# Side-chain substitutions in a minibinder against thioredoxin

Target, thioredoxin: MTPRLLPFALLVLALAGCSAPDADAPATVAGTPPPPAAVPASNPAEAPAAGANPGVVAETAAMPRLQARTVAGEDYDLAGHRGKWVVVNFWATWCGPCLQEMPELSALHAMRDNVEVVGLAYEDIEPDDMRAFLEKHPVAYPIVILDPYDPPKDFATPRGLPMTYLIGPDGKVAHQFLGPVDAGKIEQAIVAAGGKVG

Starting binder, 86 residues: RRLLLLIILLAFISIFENYDDDDDDFDDYFDEISYFNEYLFYYGDEDFEDTYYAILFFDKVYKFIRKNKKKPSSEEIIKLFIELFR

Predicted structure:
């Protein structure tokens, strides 16, 4: 037995001697005192975050814009997809969980008339290499290769891959998924946002 | 500040040193990169810059393995890490 996770877990535990929360799910910490320090939250720190690294985007816009050219050579403009639910999926060819969800995303895109998917490859990869990859891992939806050094400004830097946004028919972010998704989770979020699924 | 990145660097060195030098374990190497990426959601908290560099580091290691058809040595891993910061 050669658990690759064992050395990793030991390393992390040794470094984190404090009671780090292992749950990313304490969705509501109603019992948590508010971060009172939000104090003059007017702290203009937000404005100049950019001084450090143009590849880092701190915040996703409420109605994000996205204009790019797909790997297939077509122009893609998110604003042209109003009236549909749009699943914006950040992924990379080296990301195993990303590859595992692609068949369900393809099925969702192909089988639901009111749901579309666009894949944003967050990696430094040549288009010809991406095309070769997609021949082996075909998808039914458009793929855009992002430039991680100049990424779309309306989407925050992913905290990890995959990372997925559900954009409502009005162009607003309805939900954000951290980590792997499946069609059921996306459909549940559509319903929770007042939409319909078949 | 850069503690998450240092942990990732040391973990990659340790993990790849533990593999046999059989050159046909590439899927296992890619699985390791994917496992680290998954753990970013737990340890990459509010520091988007560390997460940014972590993802770029994973990409560099993956590209190294694809291009060279071998696992990186500890020295090569350190070089890839340093290249993140120019």
């Amino acid at each position: 037995m050669t658990p690759r996770l064992l050395p990793f877990a030991l390393l992390v535990l040794a470094l984190a001697g404090c009671s780090a929360p292992d749950a990313d799910a304490p969705a509501t910490v109603a019992g948590t005192p508010p971060p009172p320090a939000a104090v003059p939250a007017s702290n203009p720190a937000e404005a100049p975050a950019a001084g450090a690294n143009p590849g880092v985007v701190a915040e996703t816009a409420a109605m994000p814009r996205l204009q790019a050219r797909t790997v297939a050579g077509e122009d893609y403009d998110l604003a042209g997809h109003r009236g549909k639910w749009v699943v914006v999926n950040f992924w990379a060819t080296w990301c195993g969980p990303c590859l595992q969800e692609m068949p369900e995303l393809s099925a969702l895109h192909a089988m639901r008339d009111n749901v579309e998917v666009v894949g944003l490859a967050y990696e430094d990869i040549e288009p010809d290499d991406m095309r070769a990859f997609l021949e082996k891992h075909p998808v039914a939806y458009p793929i855009v290769i992002l430039d991680p050094y100049d990424p779309p400004k309306d989407f925050a830097t992913p905290r990890g891959l995959p990372m997925t946004y559900l954009i409502g028919p009005d162009g607003k972010v309805a939900h954000q998924f951290l980590g792997p998704v499946d069609a059921g989770k996306i459909e549940q979020a559509i319903v929770a946002a007042g939409g319909k699924v078949g | 500040r850069r503690l998450l990145l240092l942990i990732i660097l040391l973990a990659f060195i340790s993990i790849f040193e533990n593999y046999d030098d059989d050159d046909d374990d590439f899927d296992d190497y890619f699985d390791e990169i994917s496992y680290f990426n998954e753990y970013l959601f737990y340890y990459g908290d509010e520091d988007f810059e560390d997460t940014y560099y972590a993802i770029l580091f994973f990409d560099k290691v993956y590209k190294f393995i694809r291009k060279n058809k071998k696992k990186p040595s500890s020295e090569e891993i350190i070089k890839l890490f340093i290249e993140l910061f120019r």

The binder met the target with its second and third helices and the loop between them. The site comprised target Trp94, the Thr157–Leu161 loop and patches around Val56, Glu123 and Pro148. All structures were computed, and every change in binding described here is a prediction rather than a measurement. Each variant was built on the best design so far and compared with it.

## Phe30Arg + Lys63His

Binder Phe30 only grazed target Trp94, while Lys63 formed a salt bridge and a backbone hydrogen bond with target Asp124. The pair was predicted to be beneficial and was kept. The binder repositioned, with Arg30 hydrogen-bonding to the backbone of target Thr93 and lying against Trp94, Gly96 and Leu99. His63 hydrogen-bonded to target Glu123 and contacted Ile125. Arginine's long stem and polar tip plausibly suited this mixed surface, although either substitution could have supplied the gain.

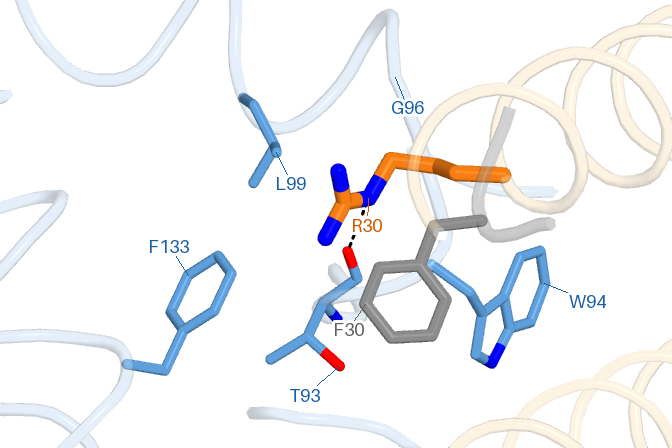
Phe30Arg beside target Thr93, Trp94, Gly96 and Leu99, with the old side chain gray, the new one orange and target residues blue. Dashes in these pictures mark polar contacts in a single prediction; the text follows the consensus of the predictions, so the two can differ.

## Ile15Val + Arg30Asp + Phe48Pro + Thr51Val

Binder Arg30 held the Thr93–Leu99 patch, Phe48 and Thr51 rested against target Arg159, and Ile15 had no stable contact. This variant came out behind in the prediction. Val51 still met Arg159, but Asp30 and Pro48 only brushed the target. As the binder moved, its Arg66 also lost a salt bridge to target Asp129. Aspartate was probably too short to replace arginine.

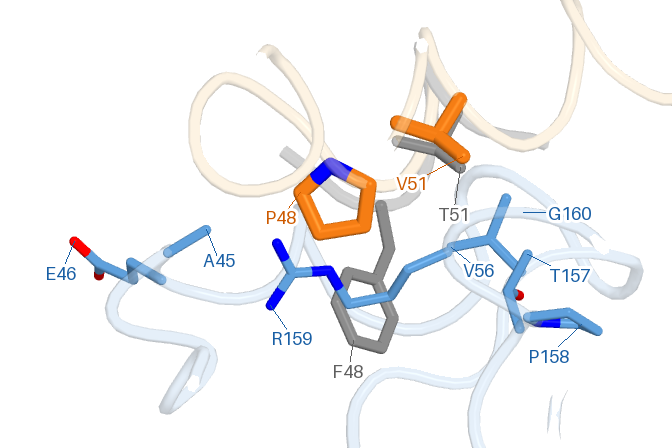
Phe48Pro and Thr51Val near target Val56, Thr157 and Arg159.

## Tyr35Leu + Phe48Leu + Tyr62Leu + Lys67Met

Binder Phe48 contacted target Arg159, Tyr62 lay against Trp94, and Lys67 paired with Glu126. Tyr35 had no lasting partner. The predicted effect was negative. Leu48 and Leu62 maintained contact, but Met67 could not form the salt bridge, and binder Arg30 and His63 lost their hydrogen bonds. These polar losses may have outweighed the retained packing.

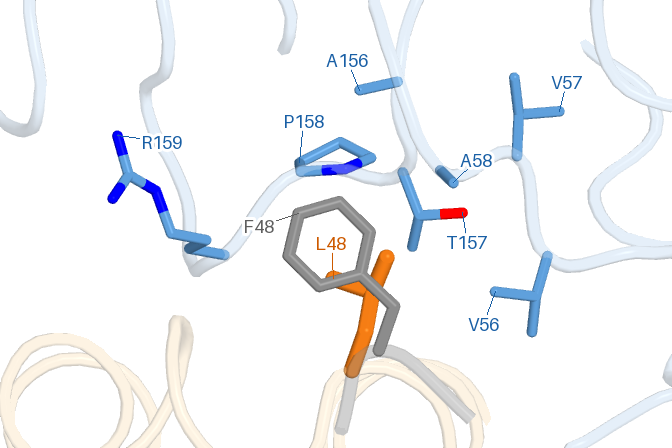
Phe48Leu beside target Val56, Ala58 and Arg159.

## Asp28Tyr + Asp31Tyr + Glu32Ile + Thr51Val

Binder Thr51 touched target Arg159, whereas the three acidic residues made no persistent contact. The result was a predicted gain, and all four substitutions were carried forward. Tyr28 reached target Arg4, Val51 stayed against Arg159, and binder Asp45 gained a salt bridge to that arginine. Valine may suit the hydrocarbon stem of Arg159, but it had also appeared in a losing variant, so its share was unclear.

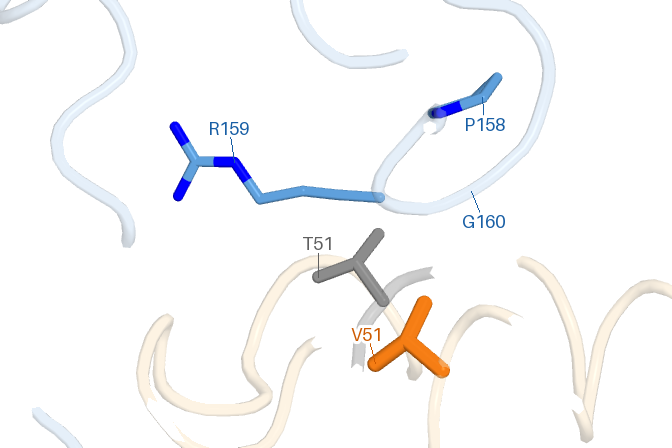
Thr51Val beside target Pro158, Arg159 and Gly160.

## Arg30Gln + Phe41Gln + Glu49Met + Arg66Glu

Binder Arg30 bound the Thr93–Leu99 patch, and Phe41 covered target Arg159–Leu161, Leu178 and Gly179. Glu49 skimmed target Asn53 and Val56, and Arg66 paired with Asp129. The set was predicted to be strongly deleterious. In the altered pose Met49 contacted Asn53 and Val56, but Gln30 and Glu66 disengaged and Gln41 touched only Pro180. Removing a ring from a largely nonpolar patch and reversing the charge near Asp129 were both likely costs.

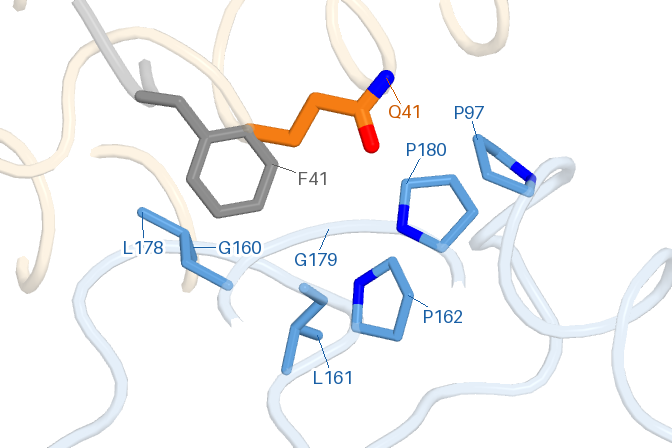
Phe41Gln near target Leu161, Leu178, Gly179 and Pro180.

## Tyr31Leu + Phe41Tyr + Asp59Glu + Arg66Ile

Binder Tyr31 had no stable partner, Phe41 occupied the patch by target Leu161, and Arg66 bridged to Asp129. Asp59 hydrogen-bonded to target Trp94 and the Asp124 backbone, close to the like-charged Glu123. A large loss was predicted. Tyr41 hydrogen-bonded to the Leu161 backbone, but the binder moved, Ile66 lost Asp129, and both Glu59 and binder Ser34 lacked their bonds to Trp94. One new hydrogen bond apparently could not compensate.

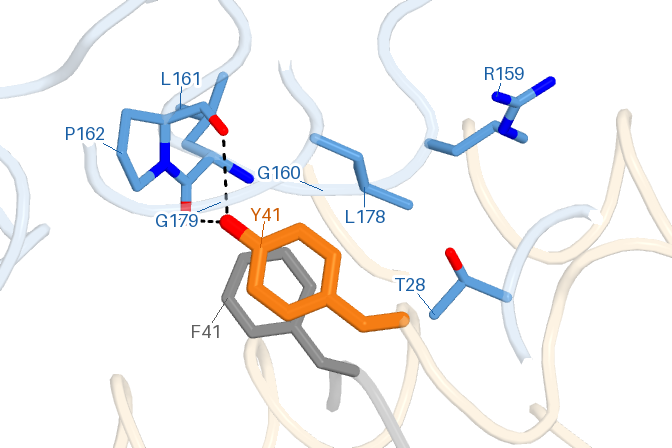
Phe41Tyr beside target Gly160, Leu161, Leu178 and Gly179.

## Arg30Lys + Phe36Tyr + Leu40Val + Arg66Ala

Binder Arg30 and Arg66 held their sites at target Thr93 and Asp129. Leu40 lightly touched target Arg159 and Gly160, and Phe36 made no regular contact. The variant fell far behind in the prediction. No reliable binding geometry emerged, so its contacts could not be interpreted. Losing both arginines was a possible cause, even with lysine preserving one charge.

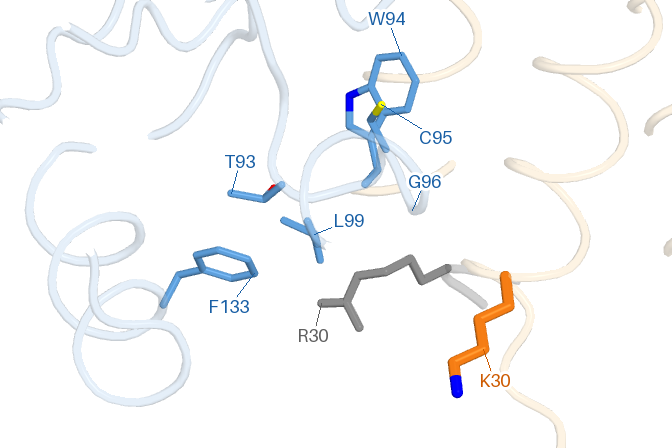
Arg30Lys near target Thr93, Trp94, Gly96 and Leu99.

## Arg30Ile + Phe36Val

Binder Arg30 spanned target Thr93–Gly96 and Leu99, while Phe36 had no lasting partner. These substitutions were predicted to be highly damaging. The binder shifted, Ile30 only grazed Trp94, and Val36 remained unengaged. Isoleucine lacks arginine's reach and hydrogen-bond donors, which probably mattered, though an effect of Val36 on the binder's fold could not be excluded.

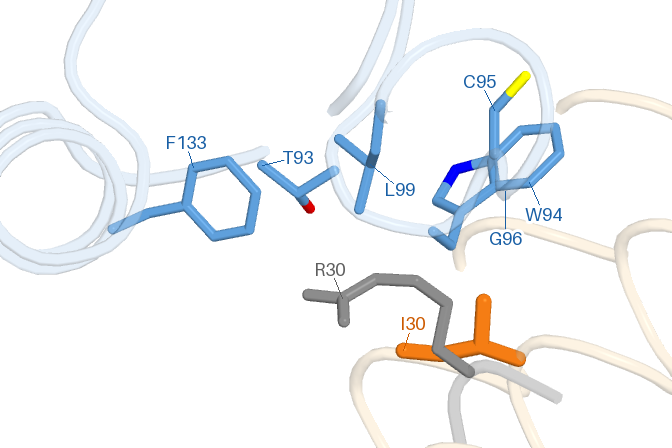
Arg30Ile near target Thr93, Trp94, Gly96 and Leu99.

## Ile15Glu + Gly44Thr + Tyr53Trp + Leu56Met

Binder Tyr53 hydrogen-bonded to target Asn53, and Leu56 lay against Pro148 and Tyr149. Ile15 and Gly44 had no stable contacts. The predicted effect was negative. Met56 additionally reached target Tyr122, but Glu15, Thr44 and Trp53 made only glancing contacts. In the changed pose, the bond to Asn53 and that from binder Asp59 to target Trp94 were gone, which may explain the loss.

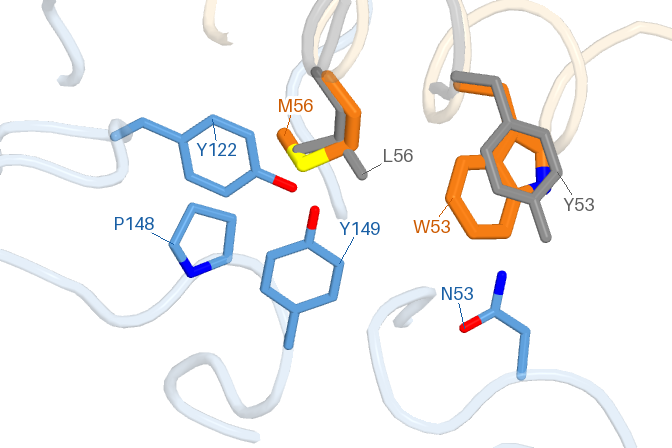
Leu56Met and Tyr53Trp near target Asn53, Tyr122, Pro148 and Tyr149.

## Arg1Met + Ile7Thr

Neither binder Arg1, at the chain's start, nor Ile7, in the first helix, consistently touched the target. The pair was predicted to be advantageous and was retained. The new residues made no stable contacts either, so the interface did not explain the gain.

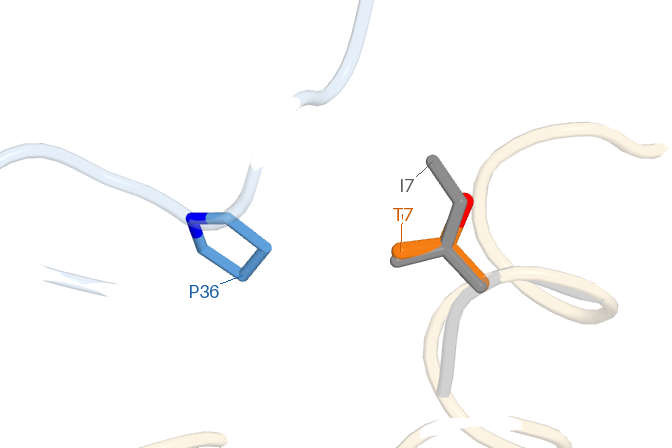
Ile7Thr near target Pro36, with the old binder superimposed on the new pose.

## Asp45Glu + Phe48Ile

Binder Asp45 formed a salt bridge with target Arg159, and Phe48 contacted Val56, Ala58 and Arg159. The change was predicted to be neutral and was not adopted. The binder repositioned, Glu45 lost the bridge, and Ile48 exchanged Ala58 for Thr157. Either both features were dispensable or their effects cancelled.

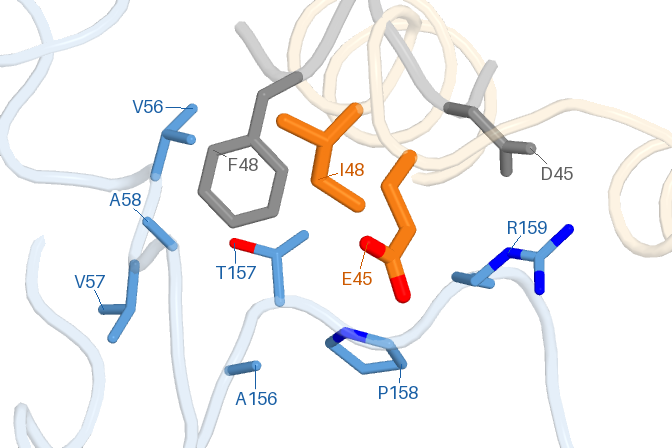
Phe48Ile and Asp45Glu near target Val56, Thr157 and Arg159.

## Arg30Ser + Tyr52Phe

Binder Arg30 held the Thr93–Leu99 patch. Tyr52 lay against target Gly55, Val56 and Thr157 and hydrogen-bonded to the Pro148 backbone. The outcome was a large predicted loss. Ser30 detached as the binder moved, and Ser34 lost its bond to target Trp94. Phe52 added contacts with target Asn53 and Tyr149 but, lacking a hydroxyl, gave up the Pro148 bond. Either substitution could have been responsible.

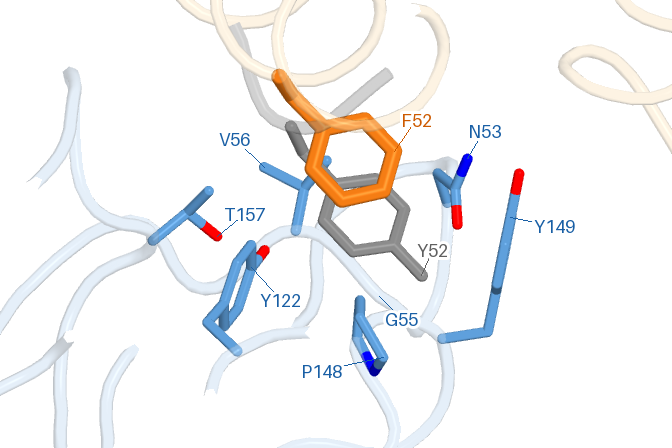
Tyr52Phe among target Val56, Pro148, Tyr149 and Thr157.

## Ile33Phe + Tyr42His + Tyr62Ile + Arg66His

Binder Ile33 and Tyr62 flanked target Trp94, Arg66 paired with Asp129, and Tyr42 had no regular partner. This combination was predicted to be strongly deleterious. Phe33 and Ile62 still touched Trp94, but in the displaced binder Ser34 and Asn37 lost their contacts with it. His66, shorter and mostly uncharged, no longer engaged Asp129. Both the missing salt bridge and the disturbed fit around Trp94 probably contributed.

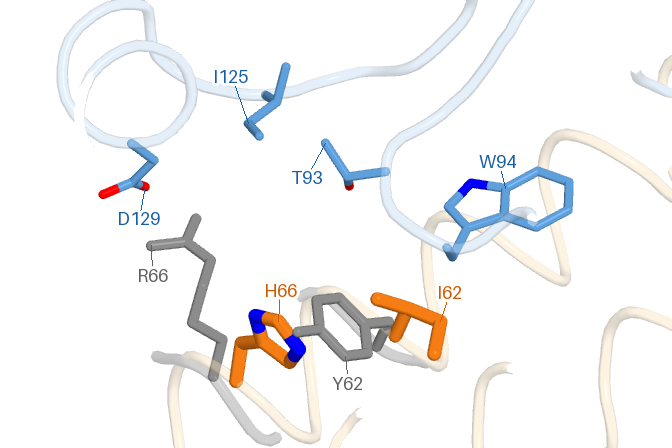
Arg66His and Tyr62Ile near target Trp94, Ile125 and Asp129.

## Tyr28Asp + Phe48Pro

Binder Tyr28 now rested on target Leu5, and Phe48 on Val56, Ala58 and Arg159. The pair was predicted to be tolerated, without a gain, and was not kept. Asp28 disengaged and Pro48 made only light contact, while binder Ile15 and Glu49 picked up target Val12 and Val56. Neither ring appeared essential, suggesting that the earlier loss with Pro48 owed more to the substitutions accompanying it.

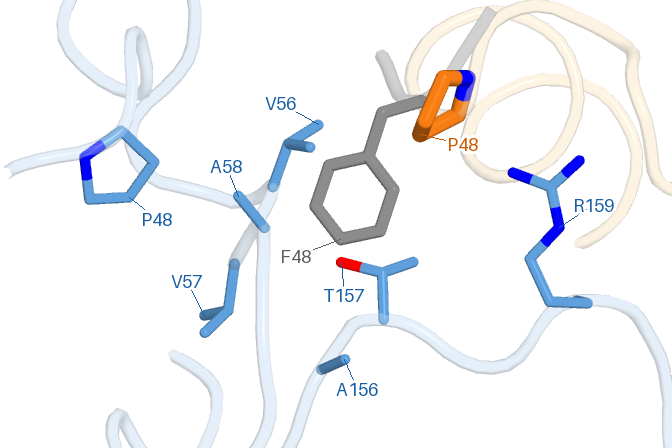
Phe48Pro near target Val56, Ala58 and Arg159.

## Ser14Glu + Glu46Ala + Phe48Ile + Ile82Leu

Of these binder residues, only Phe48 had stable contacts, with target Val56, Ala58 and Arg159. The variant came out ahead in the prediction and was adopted. Ile48 met target Val56, Thr157 and Arg159, and the backbone of Ala46 hydrogen-bonded to Arg159, while binder Asp45 lost its salt bridge. Glu14 and Leu82 stayed off the target. The new backbone bond may have helped, but no substitution was isolated.

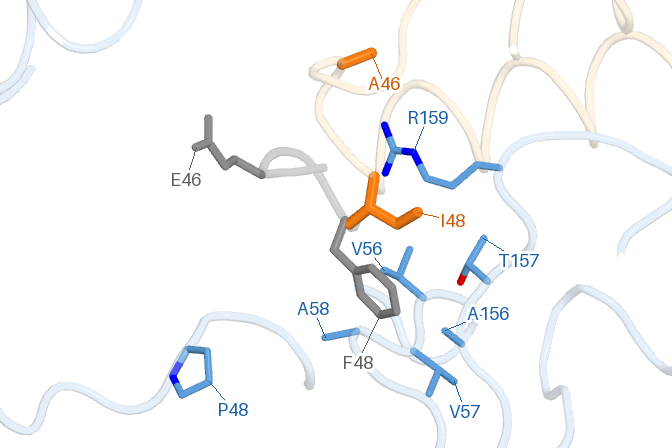
Phe48Ile and Glu46Ala near target Val56, Thr157 and Arg159.

## Final design and target preferences

The last variant was the best overall, with a confidently modelled interface and a large predicted gain over the start.

Final binder: MRLLLLTILLAFIEIFENYDDDDDDFDYYRYIISYFNEYLFYYGDADIEDVYYAILFFDKVYHFIRKNKKKPSSEEIIKLFLELFR

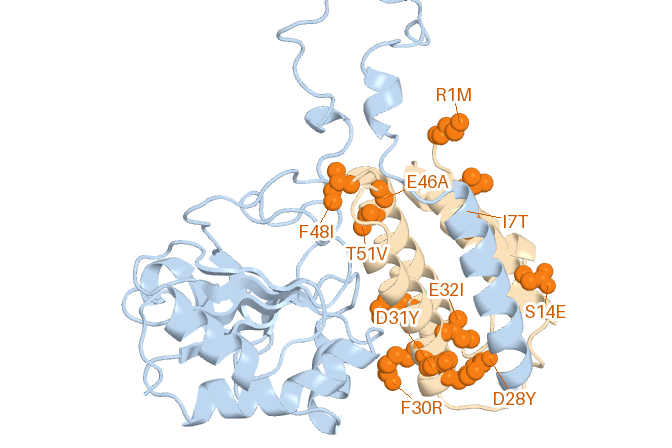
The final complex, with the target pale blue, the binder pale orange and side chains that differ from the start shown as orange spheres.

The predictions favored enclosing target Trp94 with nonpolar and aromatic binder residues (Ile33, Ile55, Phe58 and Tyr62), supported by hydrogen bonds from Ser34 and Asp59. They also favored arginine at binder positions 30 and 66, one reaching the target's Thr93 backbone and the other its Asp129. Every variant that replaced either arginine fell behind, although each carried other substitutions too.

Elsewhere, the favored designs placed the Phe41 ring against target Leu161 and Leu178, and had hydrogen-bonding side chains at Asn37, Tyr52, Tyr53 and His63. Target Arg159 accepted modest nonpolar residues at binder positions 48 and 51 and backbone bonds from the adjoining loop, with no apparent need for a salt bridge. The changes to avoid, on these predictions, were replacing the two arginines, adding polarity at position 41, and trading established hydrogen bonds for extra packing.